An asparagine in a loop of peptidyl-tRNA hydrolase sits at the centre of this site, where both chains of an antibody Fv meet it. All structures and binding effects described here come from computation, not experiment.

Target: MHREVGPAFRVVRKMAASGAEPQVLVQYLVLRKDLSQAPFSWPAGALIAQACHAATAALHTYRDHPHTAAYLQELGRMRKVVLEAPDETTLKELAETLQQKNIDHMLWLEQPENITTCIALRPYPKEEVGQYLKKFRLFK

Starting design: VH: EVQLVQSGAEVKKPGASVKVSCKASGYNFTYFKIYWVRQAPGQGLEWIGEIRIPQGLENFNEKFKSRATLTVDTSTSTAYLELSSLRSEDTAVYYCARRSGGEYWGQGTLVTVSS VL: DIQMTQSPSSLSASVGDRVTITCKASQNIESRLAWFQQKPGKAPKGLIYSATYLQSGVPSRFSGSGSGTDFTLTISSLQPEDFATYYCQQAFDPPRTFGQGTKVEIK

Computed backbone of the complex, before any changes:
């Protein structure tokens, strides 16, 4: 008798409804690059945690927004872009611009250091927010 | 459910101040801006200003900037609009509203300015 | 300040009619436009945000379109409860200006 124990599973794709929004939803993040550099010298895991904090906070805060709901409805299709800001001053200036332009975001404050580390937007079509983020490079 | 409940109607004399409250419930008060809008009798809607909580970031219509103060009390989830140096043309219904993820409005507060 | 101009200022229509209201911005506001319904003696009610997205609980007969400077609110089949004044508002820059309103009267 041939027998093996192991799960067989399939990824079940949710089919897009007719008339669904055609644009790709992206969650943009802007993470402080200076945290990886002297004098902070944070390890990569700490930086990654900052982005995770901010992203999670934004998704939860704006969970009732239809873009956030659609983004989370198709988990296998989630898209994030992580950009870098050189310092906290630049990050705070971006937050003020996003506030002025009514762009939904969360500014993550890390404790116990009491410093802002990352901005995360809720999911947006690139076209709605891209021009305010174009000056930031991908986080390296 | 999200609710914004405003303070009751007020009658003021020219030159006085008024402070309208807006108590929020049904969501985390600190995550969203509060807008303030007014509507004079028989007229359209006029945006006064907004405050982002907890950062305290404010934007004002320049028309009101010298006379309006926006504050919040996070312990009671209440936003406040204070308008000073009242004139008869400030007679209006004043609304608070929450934006993002849904638009929710208070019931309005009638402020009447008369001598 | 960004000026928002609505057209028409008023209209009369019958139950079942398709109603179209337009809003024009004095500059490019991208898609940062909201539509509101207000009935006499009531607070405004949000209908559409970001030009095209329906607020929760709003009937599907309401739709929004446009971007840049030209925006449209459409009611596909007017109902008796749709008698109201409709406002657009830009959310692009402070001050967050409103259009002057469009009064919809049921014949």
């Amino acid at each position: 008798m041939h027998r093996e124990v192991g799960p067989a599973f399939r990824v079940v794709r949710k089919m897009a409804a007719s008339g669904a929004e055609p644009q790709v939803l992206v969650q943009y993040l802007v993470l402080r690059k200076d945290l990886s550099q002297a004098p902070f010298s944070w390890p990569a895991g700490a930086l990654i945690a900052q982005a995770c904090h901010a992203a999670t906070a934004a998704l939860h805060t704006y969970r009732d927004h239809p873009h956030t709901a659609a983004y989370l409805q198709e988990l296998g299709r989630m898209r994030k872009v992580v950009l870098e800001a050189p310092d906290e001053t630049t990050l705070k200036e971006l937050a003020e611009t996003l506030q002025q332009k009514n762009i939904d975001h969360m500014l993550w404050l890390e404790q116990p250091e009491n410093i802002t580390t990352c901005i995360a937007l809720r999911p947006y079509p690139k076209e709605e927010v891209g021009q305010y983020l174009k000056k930031f490079r991908l986080f390296k | 459910e999200v609710q914004l409940v405003q303070s009751g109607a007020e009658v003021k004399k020219p030159g006085a101040s008024v402070k309208v409250s807006c108590k929020a419930s049904g969501y985390n008060f600190t995550y969203f801006k509060i807008y303030w809008v007014r509507q004079a009798p028989g007229q359209g809607l006029e945006w006064i200003g907004e405050i982002r909580i907890p950062q305290g970031l404010e934007n004002f219509n320049e028309k009101f900037k010298s006379r309006a103060t926006l504050t919040v009390d996070t312990s009671t989830s209440t936003a406040y609009l204070e308008l000073s140096s009242l004139r008869s043309e400030d007679t209006a219904v004043y609304y608070c509203a929450r934006r993002s993820g849904g638009e929710y409005w208070g019931q309005g507060t009638l402020v009447t300015v008369s001598s | 300040d960004i000026q928002m101009t609505q057209s028409p200022s008023s209209l009369s229509a019958s139950v079942g009619d398709r109603v179209t209201i337009t809003c024009k911005a004095s500059q490019n506001i991208e898609s940062r436009l909201a539509w509101f319904q207000q009935k006499p003696g009531k607070a405004p009610k949000g209908l559409i945000y970001s030009a095209t997205y329906l607020q929760s609980g709003v009937p599907s007969r309401f739709s929004g379109s446009g971007s840049g400077t030209d925006f449209t609110l459409t009611i596909s089949s007017l109902q008796p409860e749709d008698f109201a004044t409709y406002y657009c508002q830009q959310a692009f820059d402070p001050p967050r200006t409103f259009g002057q309103g469009t009064k919809v009267e049921i014949k």

Numbering is sequential along each chain, not by an antibody scheme. Binder residues are marked VH or VL, and unmarked residues are the target's. Each round edits the template, the best design so far.

## Round 1: CDR-H2 and CDR-L3

VH Q55E changes a glutamine that grazes Leu107. VL A91G trims an alanine that rests against Asn102 and hydrogen-bonds to it through the backbone. The edited form is predicted to perform better than the starting design and becomes the template. VH Glu55 still grazes Leu107, while VL Gly91 loses the packing but keeps the bond, which needs no side chain. These contacts do not explain the gain.

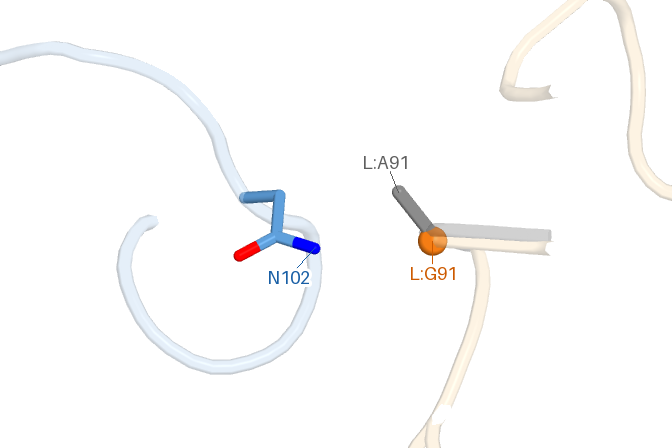
VL A91G beside Asn102, with the old side chain gray, the new residue orange and the target blue. Throughout, dashed lines are the polar contacts of just the one model drawn; the discussion ignores those that don't recur across predictions.

## Round 2: Neighbours in CDR-L3

VL F92K replaces a ring lightly touching Gln100, Lys101 and Tyr132, and VL D93Q replaces an aspartate salt-bridged to Lys101. The variant is modelled as a far weaker binder and is dropped. No reliable pose emerges. Removing an acid and adding a base beside Lys101 plausibly turns attraction into repulsion.

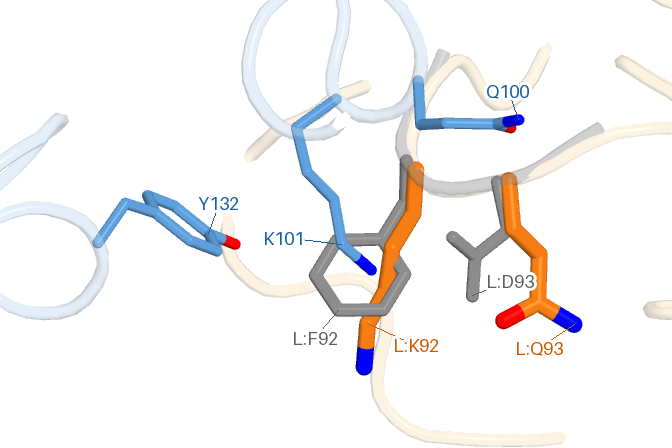
VL F92K and D93Q laid onto the template's pose, near Gln100, Lys101 and Tyr132.

## Round 3: VH position 57

VH L57Y changes a CDR-H2 leucine lying against helical Glu96. The edit is expected to make binding stronger, and it is carried forward. The tyrosine covers both Glu96 and Gln99, so its broad ring probably suits this helix. Elsewhere, VH Arg52 gains a hydrogen bond to Tyr62, while VH Tyr31 leaves Thr61 and VH Asn59 releases Gln100.

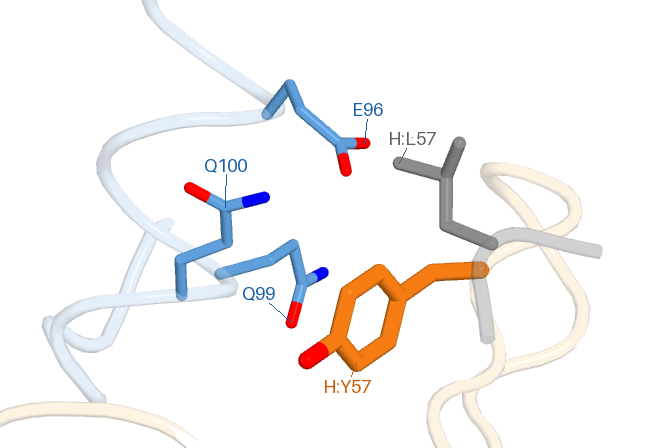
VH L57Y with Glu96, Gln99 and Gln100.

## Round 4: VH 57 and VL 91

VH Y57N removes that ring from Glu96 and Gln99, and VL G91F enlarges the glycine bonded to Asn102. The predicted effect on affinity is detrimental, so the template stands. VL Phe91 keeps the backbone bond and adds packing. VH Asn57 makes no lasting contact, and nearby bonds to Tyr62, Gln99 and His105 disappear, although VH Arg52 gains a salt bridge to Glu96. The VH edit seems the likelier cause.

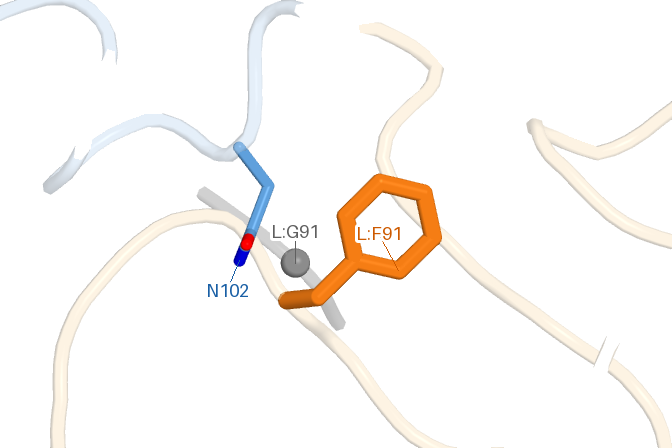
VL G91F beside Asn102.

## Round 5: VH position 50

VH E50I replaces a CDR-H2 glutamate that only brushes Gln99 and Asn102. The computed consequence for complex formation is a large loss, and the edit is discarded. The variant cannot be placed with confidence. The glutamate may organize the polar side chains around Asn102, a job isoleucine cannot do.

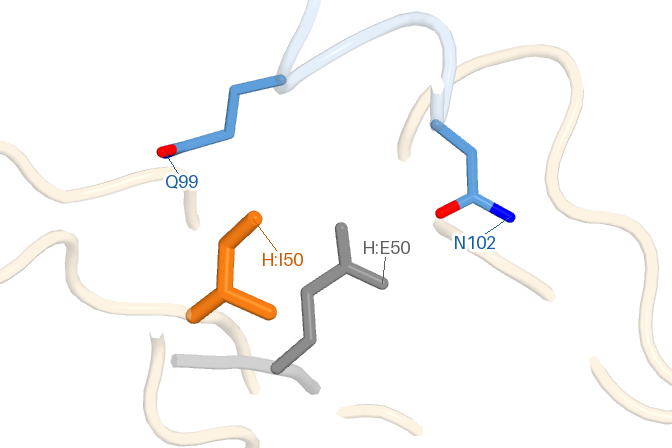
VH E50I near Gln99 and Asn102.

## Round 6: CDR-H1 and CDR-L2

VH Y31L changes a tyrosine resting on Met106, and VL S50A a serine just reaching Glu128. This form is predicted to perform on a par with the template, which stays. VH Leu31 settles against Thr61 instead, and VL Ala50 has no stable partner. Neither original side chain appears essential.

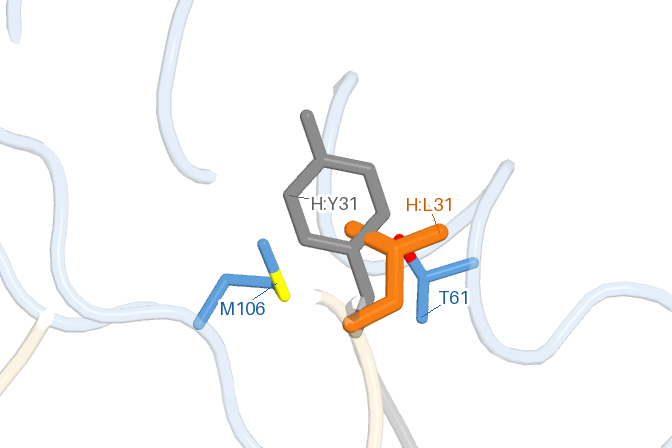
VH Y31L with Thr61 and Met106.

## Round 7: VL position 50

VL S50K puts lysine in place of the same serine near Glu128. The variant is a far weaker binder in the model and is set aside. The lysine forms a salt bridge with Glu128 but also approaches Arg122, and VL Tyr53 loses its hydrogen bond to Gln23. Repulsion from Arg122 may outweigh the new pairing: a charge has to suit its whole neighbourhood.

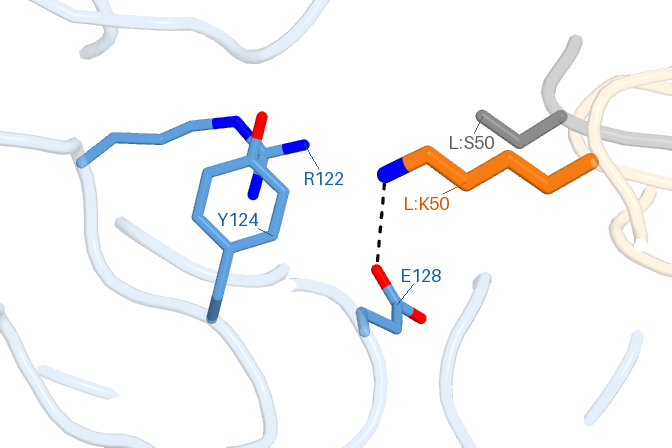
VL S50K among Arg122, Tyr124 and Glu128.

## Round 8: CDR-L1 and CDR-L3

VL E30W replaces a glutamate hydrogen-bonded to Gln131 and Tyr132. VL R96Y replaces an arginine bonded to Asn102 and the backbones of Gln99 and Gln100. Together they are expected to weaken binding, and neither is kept. VL Trp30 merely skims Gln131, while VL Tyr96 leans on Asn102 and retains only the Gln100 bond. VH Tyr35 also releases Asn102. Lost hydrogen bonds at either position could explain the decline.

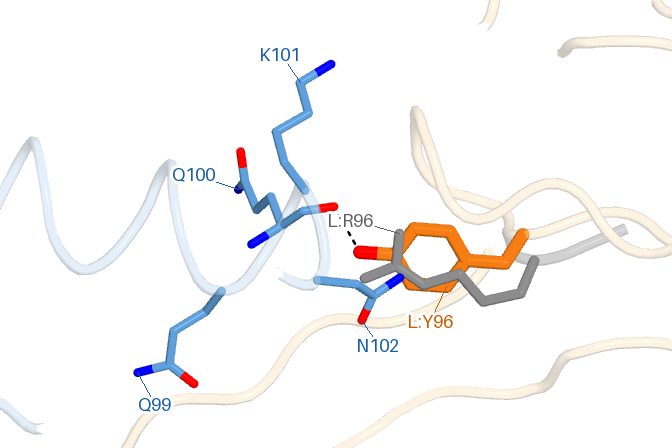
VL R96Y with Gln99, Gln100, Lys101 and Asn102.

## Round 9: Two ring swaps

VH Y57H changes the ring on Glu96 and Gln99, and VL F92Y a residue whose backbone bonds to Lys101. The predicted effect on affinity is strongly detrimental, leaving the template unchanged. VL Tyr92 preserves its bond, but VH His57 disengages, and bonds to Tyr62, Gln99 and His105 vanish as in round 4. VH Tyr57 may therefore hold its CDR-H2 neighbours in place.

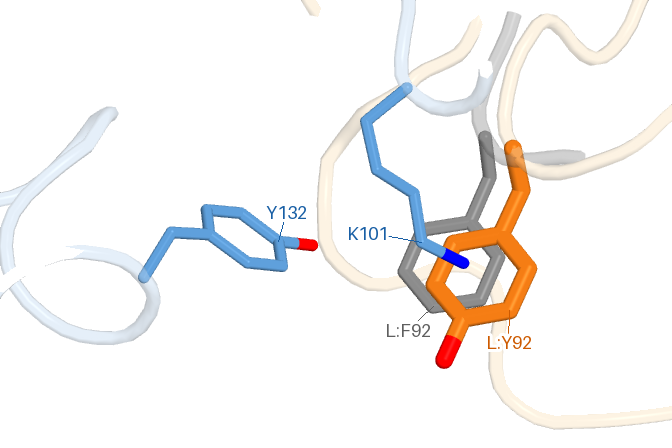
VL F92Y near Lys101 and Tyr132.

## Round 10: CDR-H2 and CDR-H3

VH Y57V shrinks the tyrosine on Glu96 and Gln99, while VH G101L enlarges a glycine grazing Asp64 and His65. For complex formation, the model gives a large loss, so both are dropped. Without a dependable pose the cause is uncertain, though lost packing and a crowded CDR-H3 are both plausible.

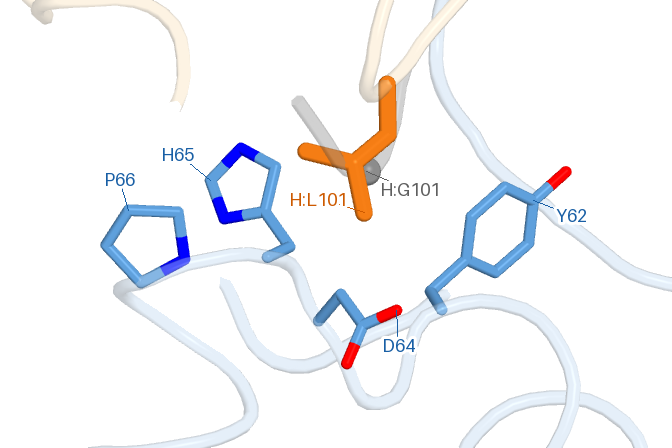
VH G101L near Tyr62, Asp64, His65 and Pro66.

## Round 11: CDR-L1 and CDR-L2

VL S31N changes a serine with no regular partner. VL Y53L changes a tyrosine that bonds to Gln23 and lies against His67. The new form is predicted to outperform the template and replaces it. VL Asn31 hydrogen-bonds to Glu128, VL Leu53 only brushes His65, and VL Arg32 lets go of Ile103 and the Glu128 backbone. A neutral amide may suit Glu128 given the nearby Arg122, but neither edit is tested alone.

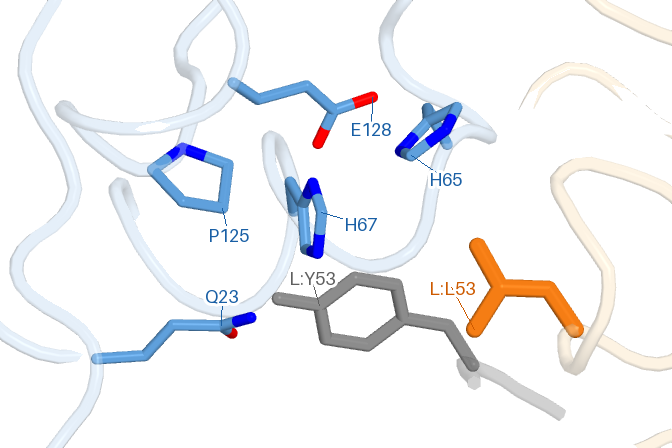
VL Y53L with Gln23, His65, His67, Pro125 and Glu128.

## Round 12: VH 31 and VL 92

VH Y31L again replaces the tyrosine on Met106, now with VL F92Y at the fringe of Gln100, Lys101 and Tyr132. The variant is modelled as neither stronger nor weaker, and the template stays. VH Leu31 contacts Thr61 and Met106, and VL Tyr92 rests on Lys101. This tolerance suggests that VH Y57H drove the loss in round 9.

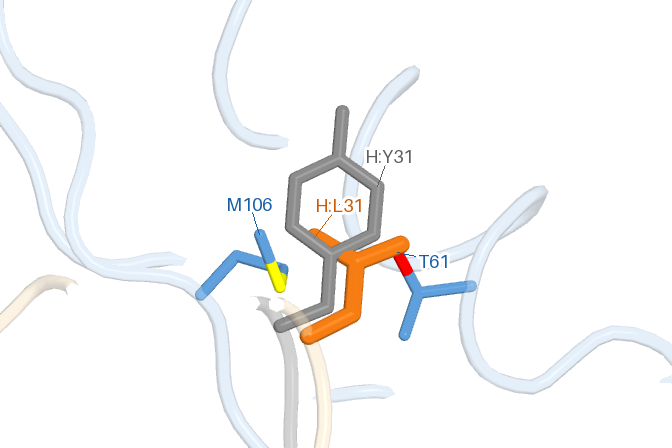
VH Y31L beside Thr61 and Met106.

## Round 13: VL position 32

VL R32K replaces a CDR-L1 arginine bonded to the Lys101 backbone. It is expected to leave binding about equally strong and is not adopted. The new lysine lies against Lys101 without that bond, so length or positive charge may matter more than the bond itself.

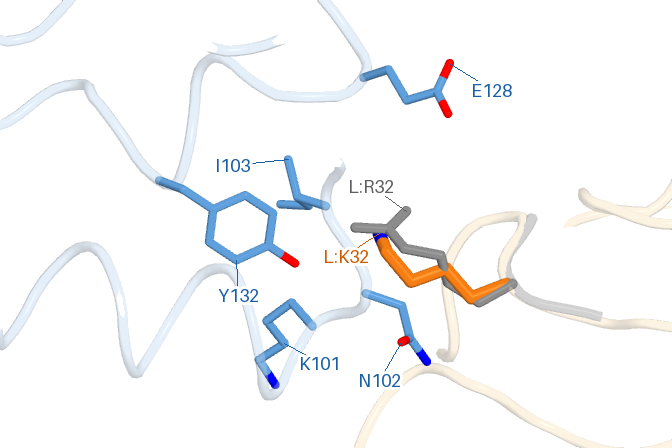
VL R32K with Lys101, Asn102, Ile103, Glu128 and Tyr132.

## Round 14: VL 32 and 53

VL R32L removes the same arginine from Lys101, and VL L53Y restores tyrosine where leucine skims His65. The computed effect on affinity is strongly detrimental, and the template holds. VL Leu32 hardly reaches Lys101, while VL Tyr53 returns to His67. Earlier templates carry that tyrosine, so losing the long, charged side chain is the likelier cause.

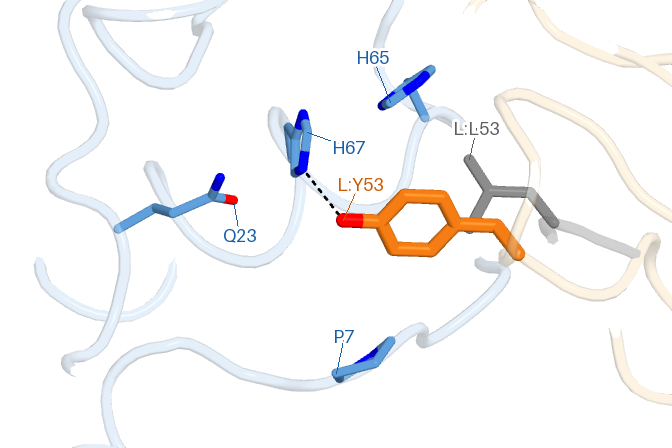
VL L53Y near Pro7, Gln23, His65 and His67.

## Round 15: VL 53 and 96

VL L53W enlarges the leucine near His65, and VL R96Y replaces the arginine bonded to the Gln99 and Gln100 backbones. The predicted consequence is a large loss of binding, and both are rejected. VL Trp53 gains packing against Pro66 and His67, but VL Tyr96 again misses Gln99. Both variants lacking this arginine fare worse, which suggests it matters, though each carries a second edit.

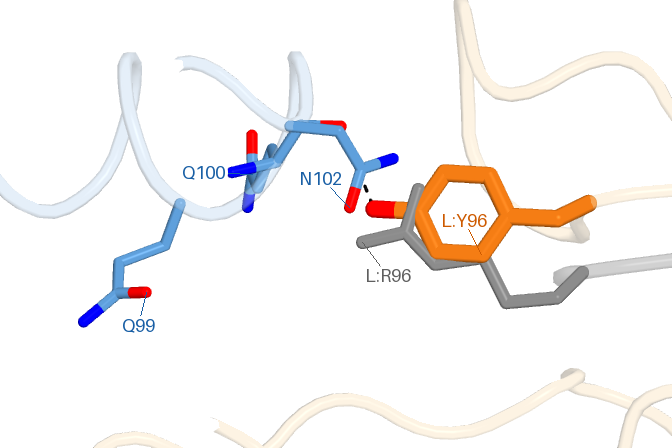
VL R96Y with Gln99, Gln100 and Asn102.

## What the target favors

The best design is the round 11 template, predicted to bind far better than the start. It carries VH Q55E and L57Y with VL S31N, Y53L and A91G.

Final design: VH: EVQLVQSGAEVKKPGASVKVSCKASGYNFTYFKIYWVRQAPGQGLEWIGEIRIPEGYENFNEKFKSRATLTVDTSTSTAYLELSSLRSEDTAVYYCARRSGGEYWGQGTLVTVSS VL: DIQMTQSPSSLSASVGDRVTITCKASQNIENRLAWFQQKPGKAPKGLIYSATLLQSGVPSRFSGSGSGTDFTLTISSLQPEDFATYYCQQGFDPPRTFGQGTKVEIK

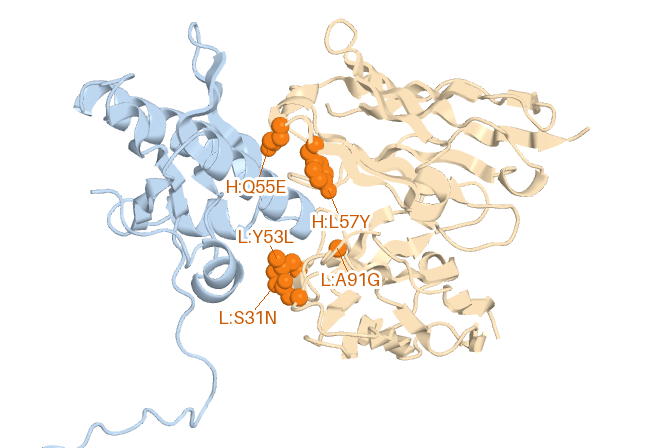
The final complex, with the target pale blue, the binder pale orange and side chains that differ from the start as orange spheres.

The predictions favor a polar network around the stretch from Gln99 to Asn102. VH Lys33, VH Tyr35 and the VL Gly91 backbone bond to Asn102, VL Arg96 holds the target's backbone, and acidic VL Asp93 pairs with Lys101. On one flank, they favor tyrosine at VH 57 against the helix, with VH Arg52 and VH Glu55 bonding to His105. On the other, VL Glu30 bonds to Gln131 and Tyr132, VL Asn31 meets Glu128, and VL 32 appears to prefer a long, basic side chain.

Leucine at VH 31, alanine at VL 50 and tyrosine at VL 92 seem tolerated. The predictions argue most directly against isoleucine for VH Glu50 and against lysine at VL 50, near Arg122. Less certainly, since those edits come in pairs, they disfavor shrinking VH Tyr57, making CDR-L3 more positive beside Lys101, and trading VL Glu30 or VL Arg96 for aromatic bulk.